Side-chain preferences of a minibinder against a Bacillus helix-turn-helix regulator

A tyrosine near the C-terminus of the target, a helix-turn-helix transcriptional regulator from Bacillus, stands out at this site because both helices of the 70-residue minibinder meet it. Much of the remaining site is helical surface rich in leucine, isoleucine and methionine, interspersed with lysines and glutamates. All complexes described here are models, and all binding outcomes are predictions drawn from them, not measurements.

Target sequence: MTTLNVLEIGIRIRKMREQKLIKRDDFAESISTSVENLKRIENGNGLPSIELLVKISEKLNTSMESILLRDDNRNAELPSNMGVLISKLSPKGKKLLVNIANEIYKYETMSNTEE

Starting binder sequence: SSENDSPELKKIKKELEEIFERKFKEIMVEGEEIAKDFAPEGTPPFEEQKNLLVEFLRVMKAYFDILAAQ

Backbone model:
């Protein structure tokens, strides 16, 4: 089901990709997804998985918050890139990140969020 | 959310949402402890680690809320 939040996320991804002059086919390849799946996401017909969203944010050199939230819902001062965030975390911080990602993957798998 | 989910899937979804919320609270607490392990409390490296962990948790919650609302 398409919601306003999912539609806005797709529009932001598409606009950021186009601003960097990256063709959809090339972008899909760089983040290891199909052109069809990227088109579905950019048109607001599906929320990308957390793993894919991380790859998208890294390729676009932007924060996941910038993709996920409207300006009035954003918190200040997030790192622009998830890879930079991860590199700054202590070993225990990295382990916490993996634990959180695993819980989200469990939920994604059980909810079958692909549409 | 999906009205087409079976009763079993709806129950599992609710249970997972409750578990995730409890885990999110645990992660918020552990995040401060992890920051303490990295640097002495009240120092710039400690504040940076705490801020990074808090913001990471906020992003993950935002993603989960959007995911759960589908």
């Amino acid at each position: 089901m398409t919601t306003l939040n999912v539609l806005e996320i797709g529009i932001r991804i598409r606009k950021m990709r186009e601003q960097k002059l990256i063709k959809r086919d090339d972008f899909a390849e760089s983040i290891s997804t199909s052109v069809e799946n990227l088109k579905r996401i950019e048109n607001g017909n599906g929320l990308p998985s957390i793993e894919l969203l991380v790859k998208i944010s890294e390729k676009l050199n932007t924060s996941m918050e910038s993709i996920l939230l409207r300006d009035d819902n954003r918190n200040a001062e997030l790192p622009s890139n998830m890879g930079v965030l991860i590199s700054k975390l202590s070993p225990k911080g990295k382990k916490l990140l993996v634990n959180i990602a695993n819980e989200i993957y469990k939920y994604e798998t059980m909810s079958n969020t692909e549409e | 959310s999906s009205e087409n989910d079976s009763p079993e899937l709806k129950k599992i979804k609710k249970e997972l949402e409750e578990i995730f919320e409890r885990k999110f609270k645990e992660i918020m607490v552990e995040g401060e402890e992890i920051a303490k392990d990295f640097a002495p409390e009240g120092t710039p490296p400690f504040e940076e680690q705490k801020n990074l962990l808090v913001e990471f948790l906020r992003v993950m919650k935002a993603y989960f809320d959007i995911l759960a609302a589908q």

Each mutant is made from the current lead and compared with it, beginning with the starting binder.

The change p.Phe64Gln, in binder helix 2, ranks lower than the starting design. Phe64 rests against target Tyr107, while the glutamine mutant cannot be placed reliably on the target. A polar amide is probably a poor substitute for a ring packed against another ring, and phenylalanine stays.

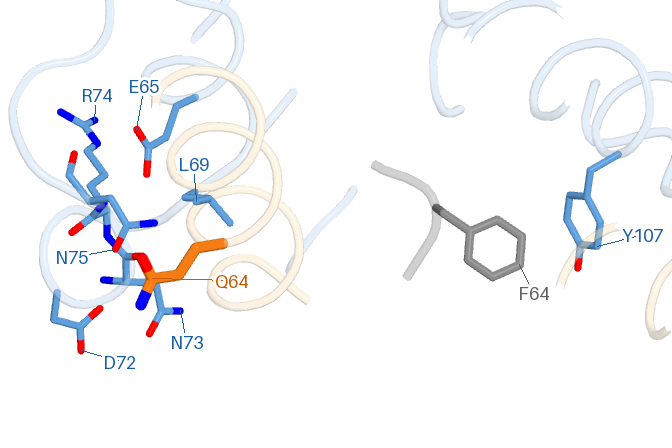
The p.Phe64Gln mutant is laid onto the earlier pose, with the old side chain gray, the new one orange and target residues, including Glu65, Leu69 and Tyr107, blue. The close-ups each come from a single predicted structure, whose polar contacts are dashed; the discussion ignores those that don't recur across predictions.

Nearby, p.Ile66Glu comes out behind in the prediction. The binder's isoleucine lies against target Ile9, Leu47 and Leu68. No dependable pose emerges for the mutant, but the likely difficulty is that these hydrocarbon side chains offer a carboxylate nothing to replace the water it would shed.

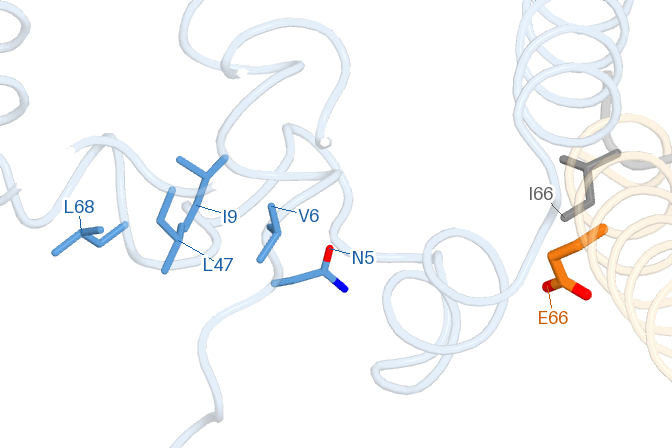
The change p.Ile66Glu is shown with target Asn5, Val6, Ile9, Leu47 and Leu68.

With p.Phe56Leu, in the middle of helix 2, the design ranks lower. Phe56 sits among target Met82, Leu85 and Leu97, and the mutant's placement is uncertain. Leucine is also hydrophobic, so the loss may reflect its smaller volume and lack of a flat face.

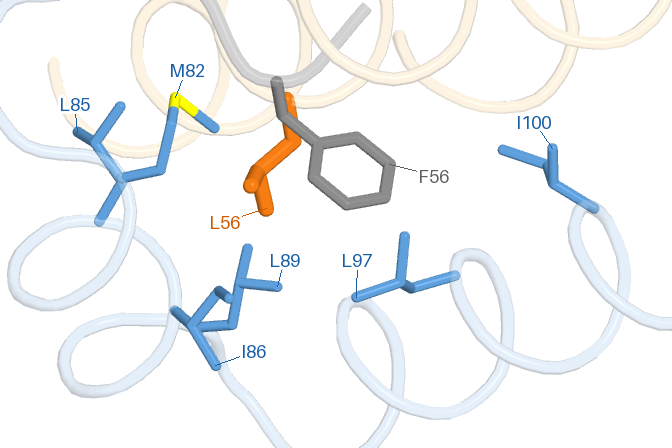
Target Met82, Leu85, Ile86, Leu89 and Leu97 appear around p.Phe56Leu.

The helix 2 mutant p.Gln49Tyr ranks below the current lead. Gln49 hydrogen-bonds to the backbone of target Lys88 and Ser90 and touches Leu89. The model does not settle on a pose with tyrosine, whose rigid ring presumably cannot put a polar group where the glutamine amide sits.

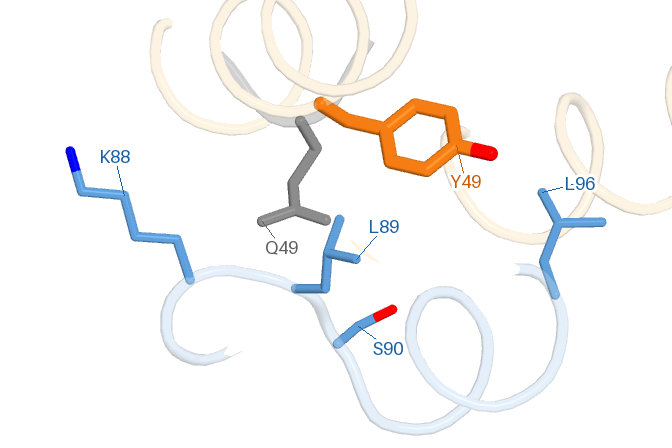
The p.Gln49Tyr mutant is overlaid on the earlier pose beside target Lys88, Leu89 and Ser90.

In helix 1, p.Glu17Asp comes out behind. Glu17 has no consistent target contact in the starting design and the mutant has no trustworthy pose, so contacts do not explain the result. Aspartate's weaker tendency to form a helix is one possible cause.

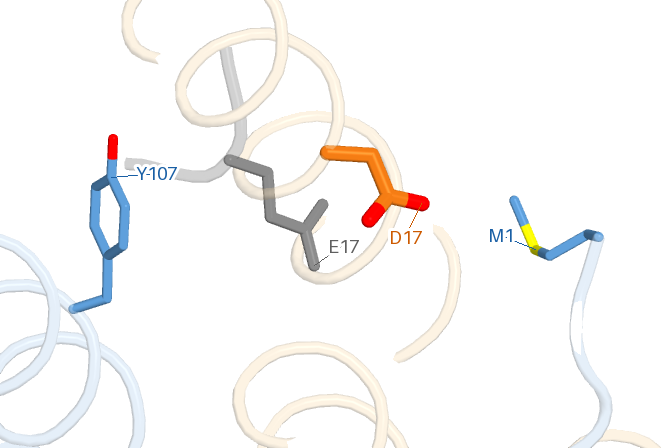
The change p.Glu17Asp is drawn with target Met1 and Tyr107.

The helix 1 change p.Ile27Ala ranks far higher and becomes the current lead. Isoleucine only grazes target Leu96, whereas alanine packs against Ile100. Elsewhere, binder Leu53 and Leu57 gain contact with target Leu97 and binder Lys13 with target Met110, although binder Asp37 stops packing against target Lys92. The pattern suggests that the smaller side chain lets both helices seat more closely, and alanine's preference for helices may also help.

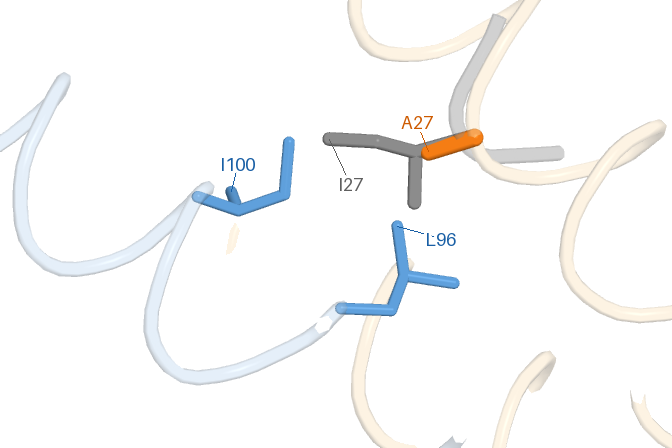
Target Leu96 and Ile100 are shown beside p.Ile27Ala.

The mutant p.Tyr63Ser, in helix 2, ranks about level with the current lead and is not kept. Tyr63 touches target Leu47, Ser49, Ile50, Leu53, Leu68, Ile104 and Glu108, and hydrogen-bonds to Glu108 and the backbone of Pro48 and Ile50. Serine holds no steady contact. Binder Phe64 gains target Ile104, and binder Glu55 no longer sits near the like charge of target Glu65, but packing with target Met64 and Met110 is reduced. These shifts do not readily explain why losing so much contact costs so little.

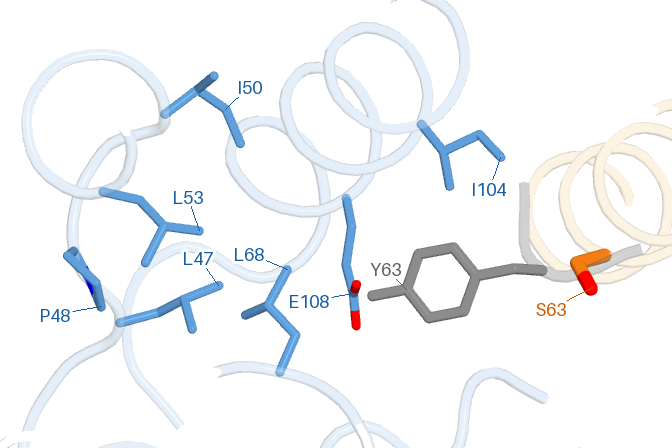
The change p.Tyr63Ser appears with target Leu47, Pro48, Ile50, Leu53, Leu68, Ile104 and Glu108.

With p.Gly31Phe in helix 1, the design falls far behind in the prediction. Gly31 makes only glancing contact with target Leu96, and the mutant yields no reliable complex. There is probably too little room here for an aromatic ring.

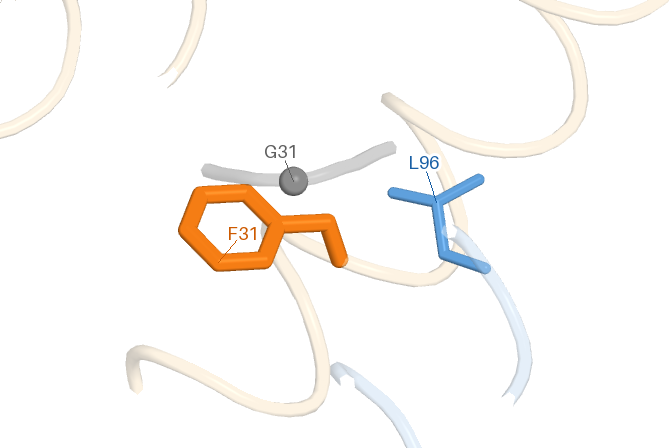
The p.Gly31Phe mutant is superimposed on the earlier pose next to target Leu96.

The change p.Phe56Trp ranks far lower. In the current lead, Phe56 nestles among target Met82, Leu85, Ile86 and Leu97, while with tryptophan the pose is unresolved. Since the smaller leucine also loses ground, this patch seems to select for size and shape as well as hydrophobicity.

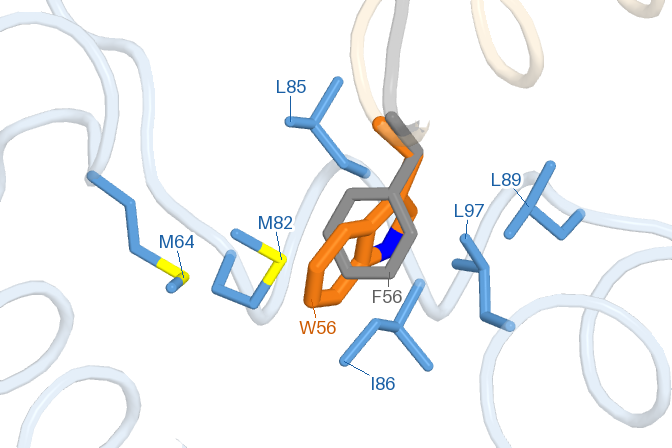
Target Met64, Met82, Leu85, Ile86 and Leu97 are drawn around p.Phe56Trp.

In helix 1, p.Phe20Lys comes out far behind. Phe20 lies against target Glu103, Ile104 and Tyr107, and the mutant cannot be positioned with confidence. Lysine could in principle pair with the glutamate, but any such attraction apparently fails to replace the ring's broad nonpolar surface.

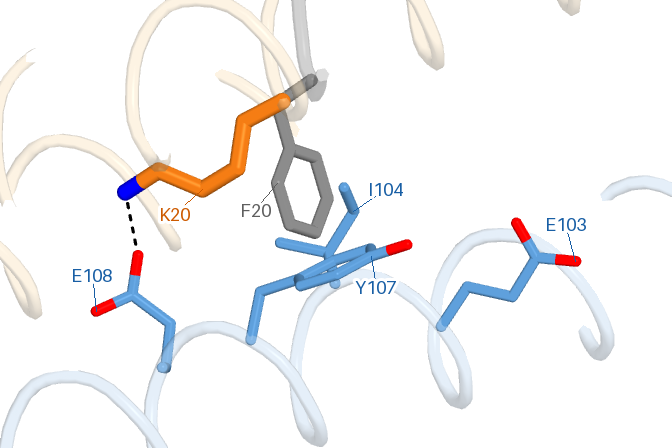
The change p.Phe20Lys is shown with target Glu103, Ile104, Tyr107 and Glu108.

The helix 2 change p.Val59Tyr leaves the ranking about the same, so valine stays. Valine touches target Met64 and Glu65. Tyrosine trades Met64 for Leu78 and adds a hydrogen bond to Glu65. Among the shifts elsewhere, binder Lys23 gains a salt bridge to target Glu103 and binder Lys13 loses target Met110. Gains and losses may roughly cancel.

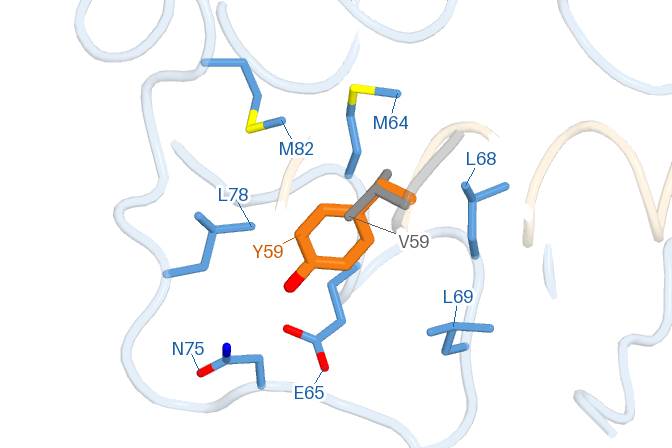
Target Met64, Glu65, Leu68 and Leu78 appear beside p.Val59Tyr.

The mutant p.Ile12Lys, early in helix 1, comes out ahead and is carried forward as the current lead. Both side chains pack against target Met110, which lysine can do with its methylene groups. Binder Lys23 gains a salt bridge to target Glu103, and binder Gln70 reaches target Leu47. Lysine may suit a partly exposed position by keeping the packing while presenting a charge to water, though its own contacts do not establish the cause.

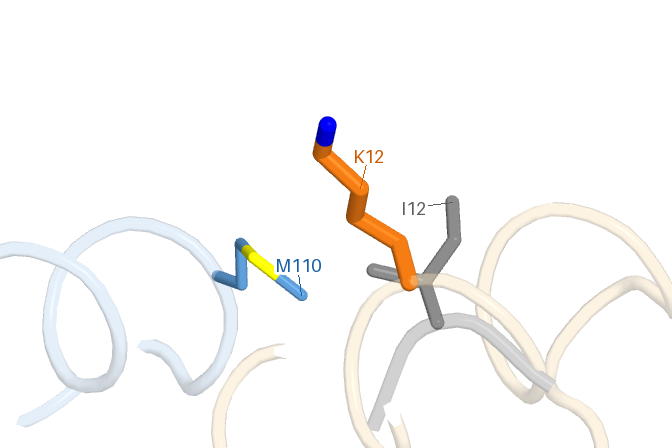
The change p.Ile12Lys is drawn beside target Met110.

With p.Val59Ile, the prediction is essentially unchanged and the current lead stands. Isoleucine meets the same target residues as valine, Met64 and Glu65. The extra carbon seems to fit without finding anything new to hold.

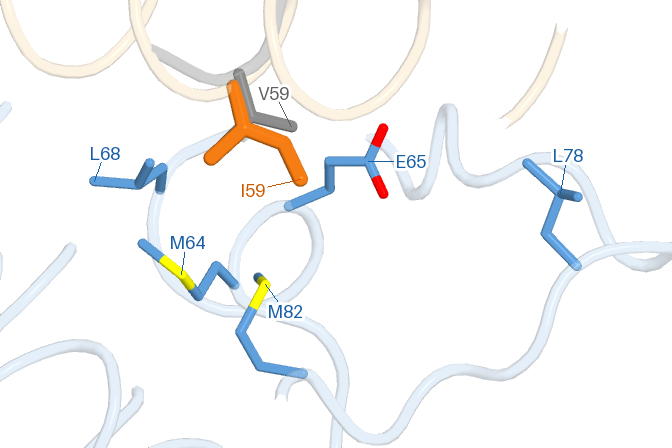
Target Met64, Glu65, Leu68, Leu78 and Met82 are shown with p.Val59Ile.

The helix 1 mutant p.Lys13Trp ranks far lower. Lys13 lies along target Tyr107 and Met110, and no credible pose is found with tryptophan. Those neighbours might seem to welcome a ring, but a bulky indole may be unable to follow the path of a slender, flexible lysine.

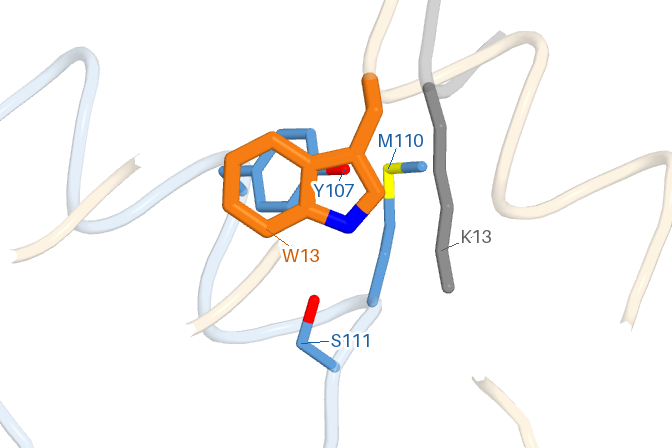
The p.Lys13Trp mutant is laid onto the earlier pose with target Tyr107, Met110 and Ser111.

Further along helix 1, p.Lys23Arg comes out behind. Arginine keeps lysine's packing and salt bridge with target Glu103 and adds Ile100, while binder Lys13 gains target Ser111. However, binder Leu16, Ala27 and Leu52 lose contact with target Lys106, Leu96 and Lys88, respectively. Accommodating the broader guanidinium group may disturb packing elsewhere.

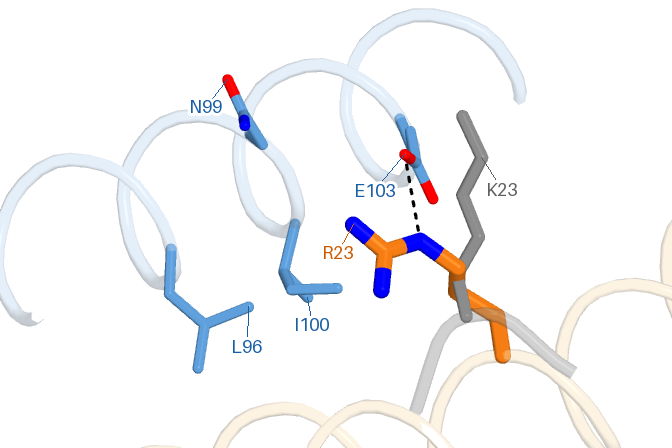
The change p.Lys23Arg appears with target Leu96, Asn99, Ile100 and Glu103.

The change p.Gly31Ala ranks higher and is adopted into the current lead. Alanine, like glycine, only brushes target Leu96, so new contacts do not account for the gain. A plausible reason is that alanine steadies helix 1 while remaining small enough for a position where phenylalanine fares badly.

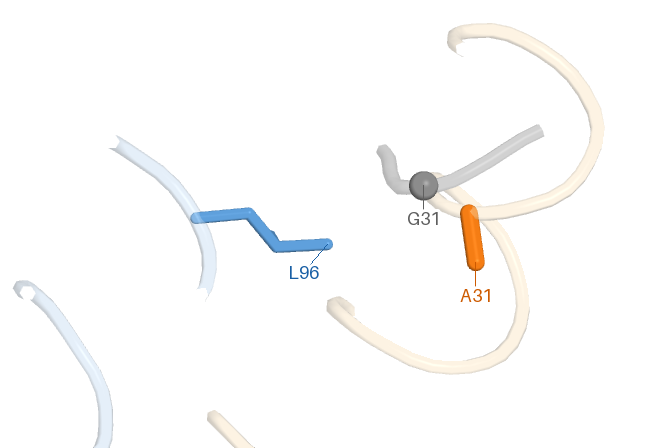
Target Leu96 is shown next to p.Gly31Ala.

With p.Val59Asn, the design comes out far behind. Asparagine still touches target Met64 and Glu65, while binder Glu55 loses target Leu78 and binder Asp37 regains packing with target Lys92. These modest shifts hardly explain so large a drop. Valine, isoleucine and tyrosine all offer substantial nonpolar surface, so asparagine's short polar side chain, which also suits helices poorly, may be responsible.

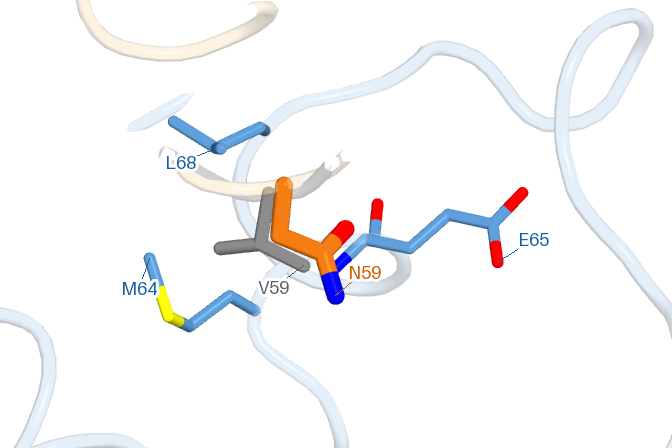
The change p.Val59Asn is drawn with target Met64, Glu65 and Leu68.

The mutant p.Glu17Met ranks on a par with the current lead and is not kept. In this lead, Glu17 both packs against and hydrogen-bonds to target Tyr107, whereas methionine keeps only the packing. Taken with the aspartate result, this suggests that length and helix compatibility matter more here than charge or the hydrogen bond.

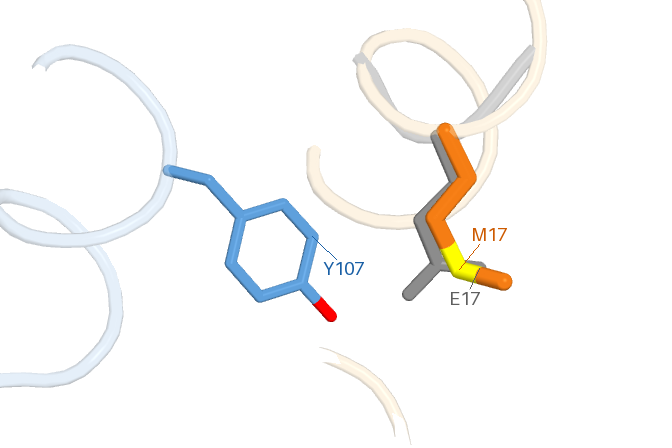
Target Tyr107 appears beside p.Glu17Met.

The best design overall carries p.Ile12Lys, p.Ile27Ala and p.Gly31Ala, all in helix 1. It ranks far higher than the starting binder, and its interface is predicted with confidence.

Final binder sequence: SSENDSPELKKKKKELEEIFERKFKEAMVEAEEIAKDFAPEGTPPFEEQKNLLVEFLRVMKAYFDILAAQ

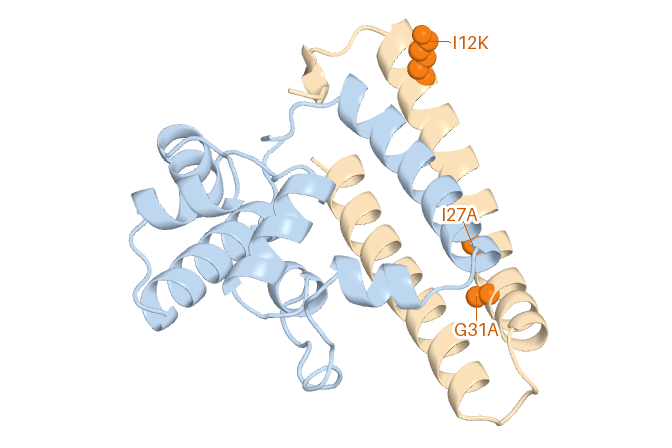
The whole final complex is shown with the target pale blue, the binder pale orange and the side chains that differ from the start as orange spheres.

On binder helix 2, the predictions favor well-fitted hydrophobic side chains: phenylalanine at 56 against target Met82, Leu85, Ile86 and Leu97, phenylalanine at 64 against target Tyr107, and isoleucine at 66 against target Ile9, Leu47 and Leu68. Binder Gln49 adds hydrogen bonds to the target backbone. Position 59 accepts valine, isoleucine or tyrosine, and binder Tyr63, despite its extensive contacts, can give way to serine with little predicted effect.

On binder helix 1, they favor alanine at 27 and 31, near target Leu96, and phenylalanine at 20 against target Ile104. Lysine is preferred at 12 and 13 beside target Met110, and at 23 opposite target Glu103, while glutamate or methionine serves at 17. The predictions argue against the polar replacements tried at binder positions 20, 64 and 66, asparagine at 59, aspartate at 17, either leucine or tryptophan at 56, and bulkier side chains at 13, 23, 27, 31 and 49.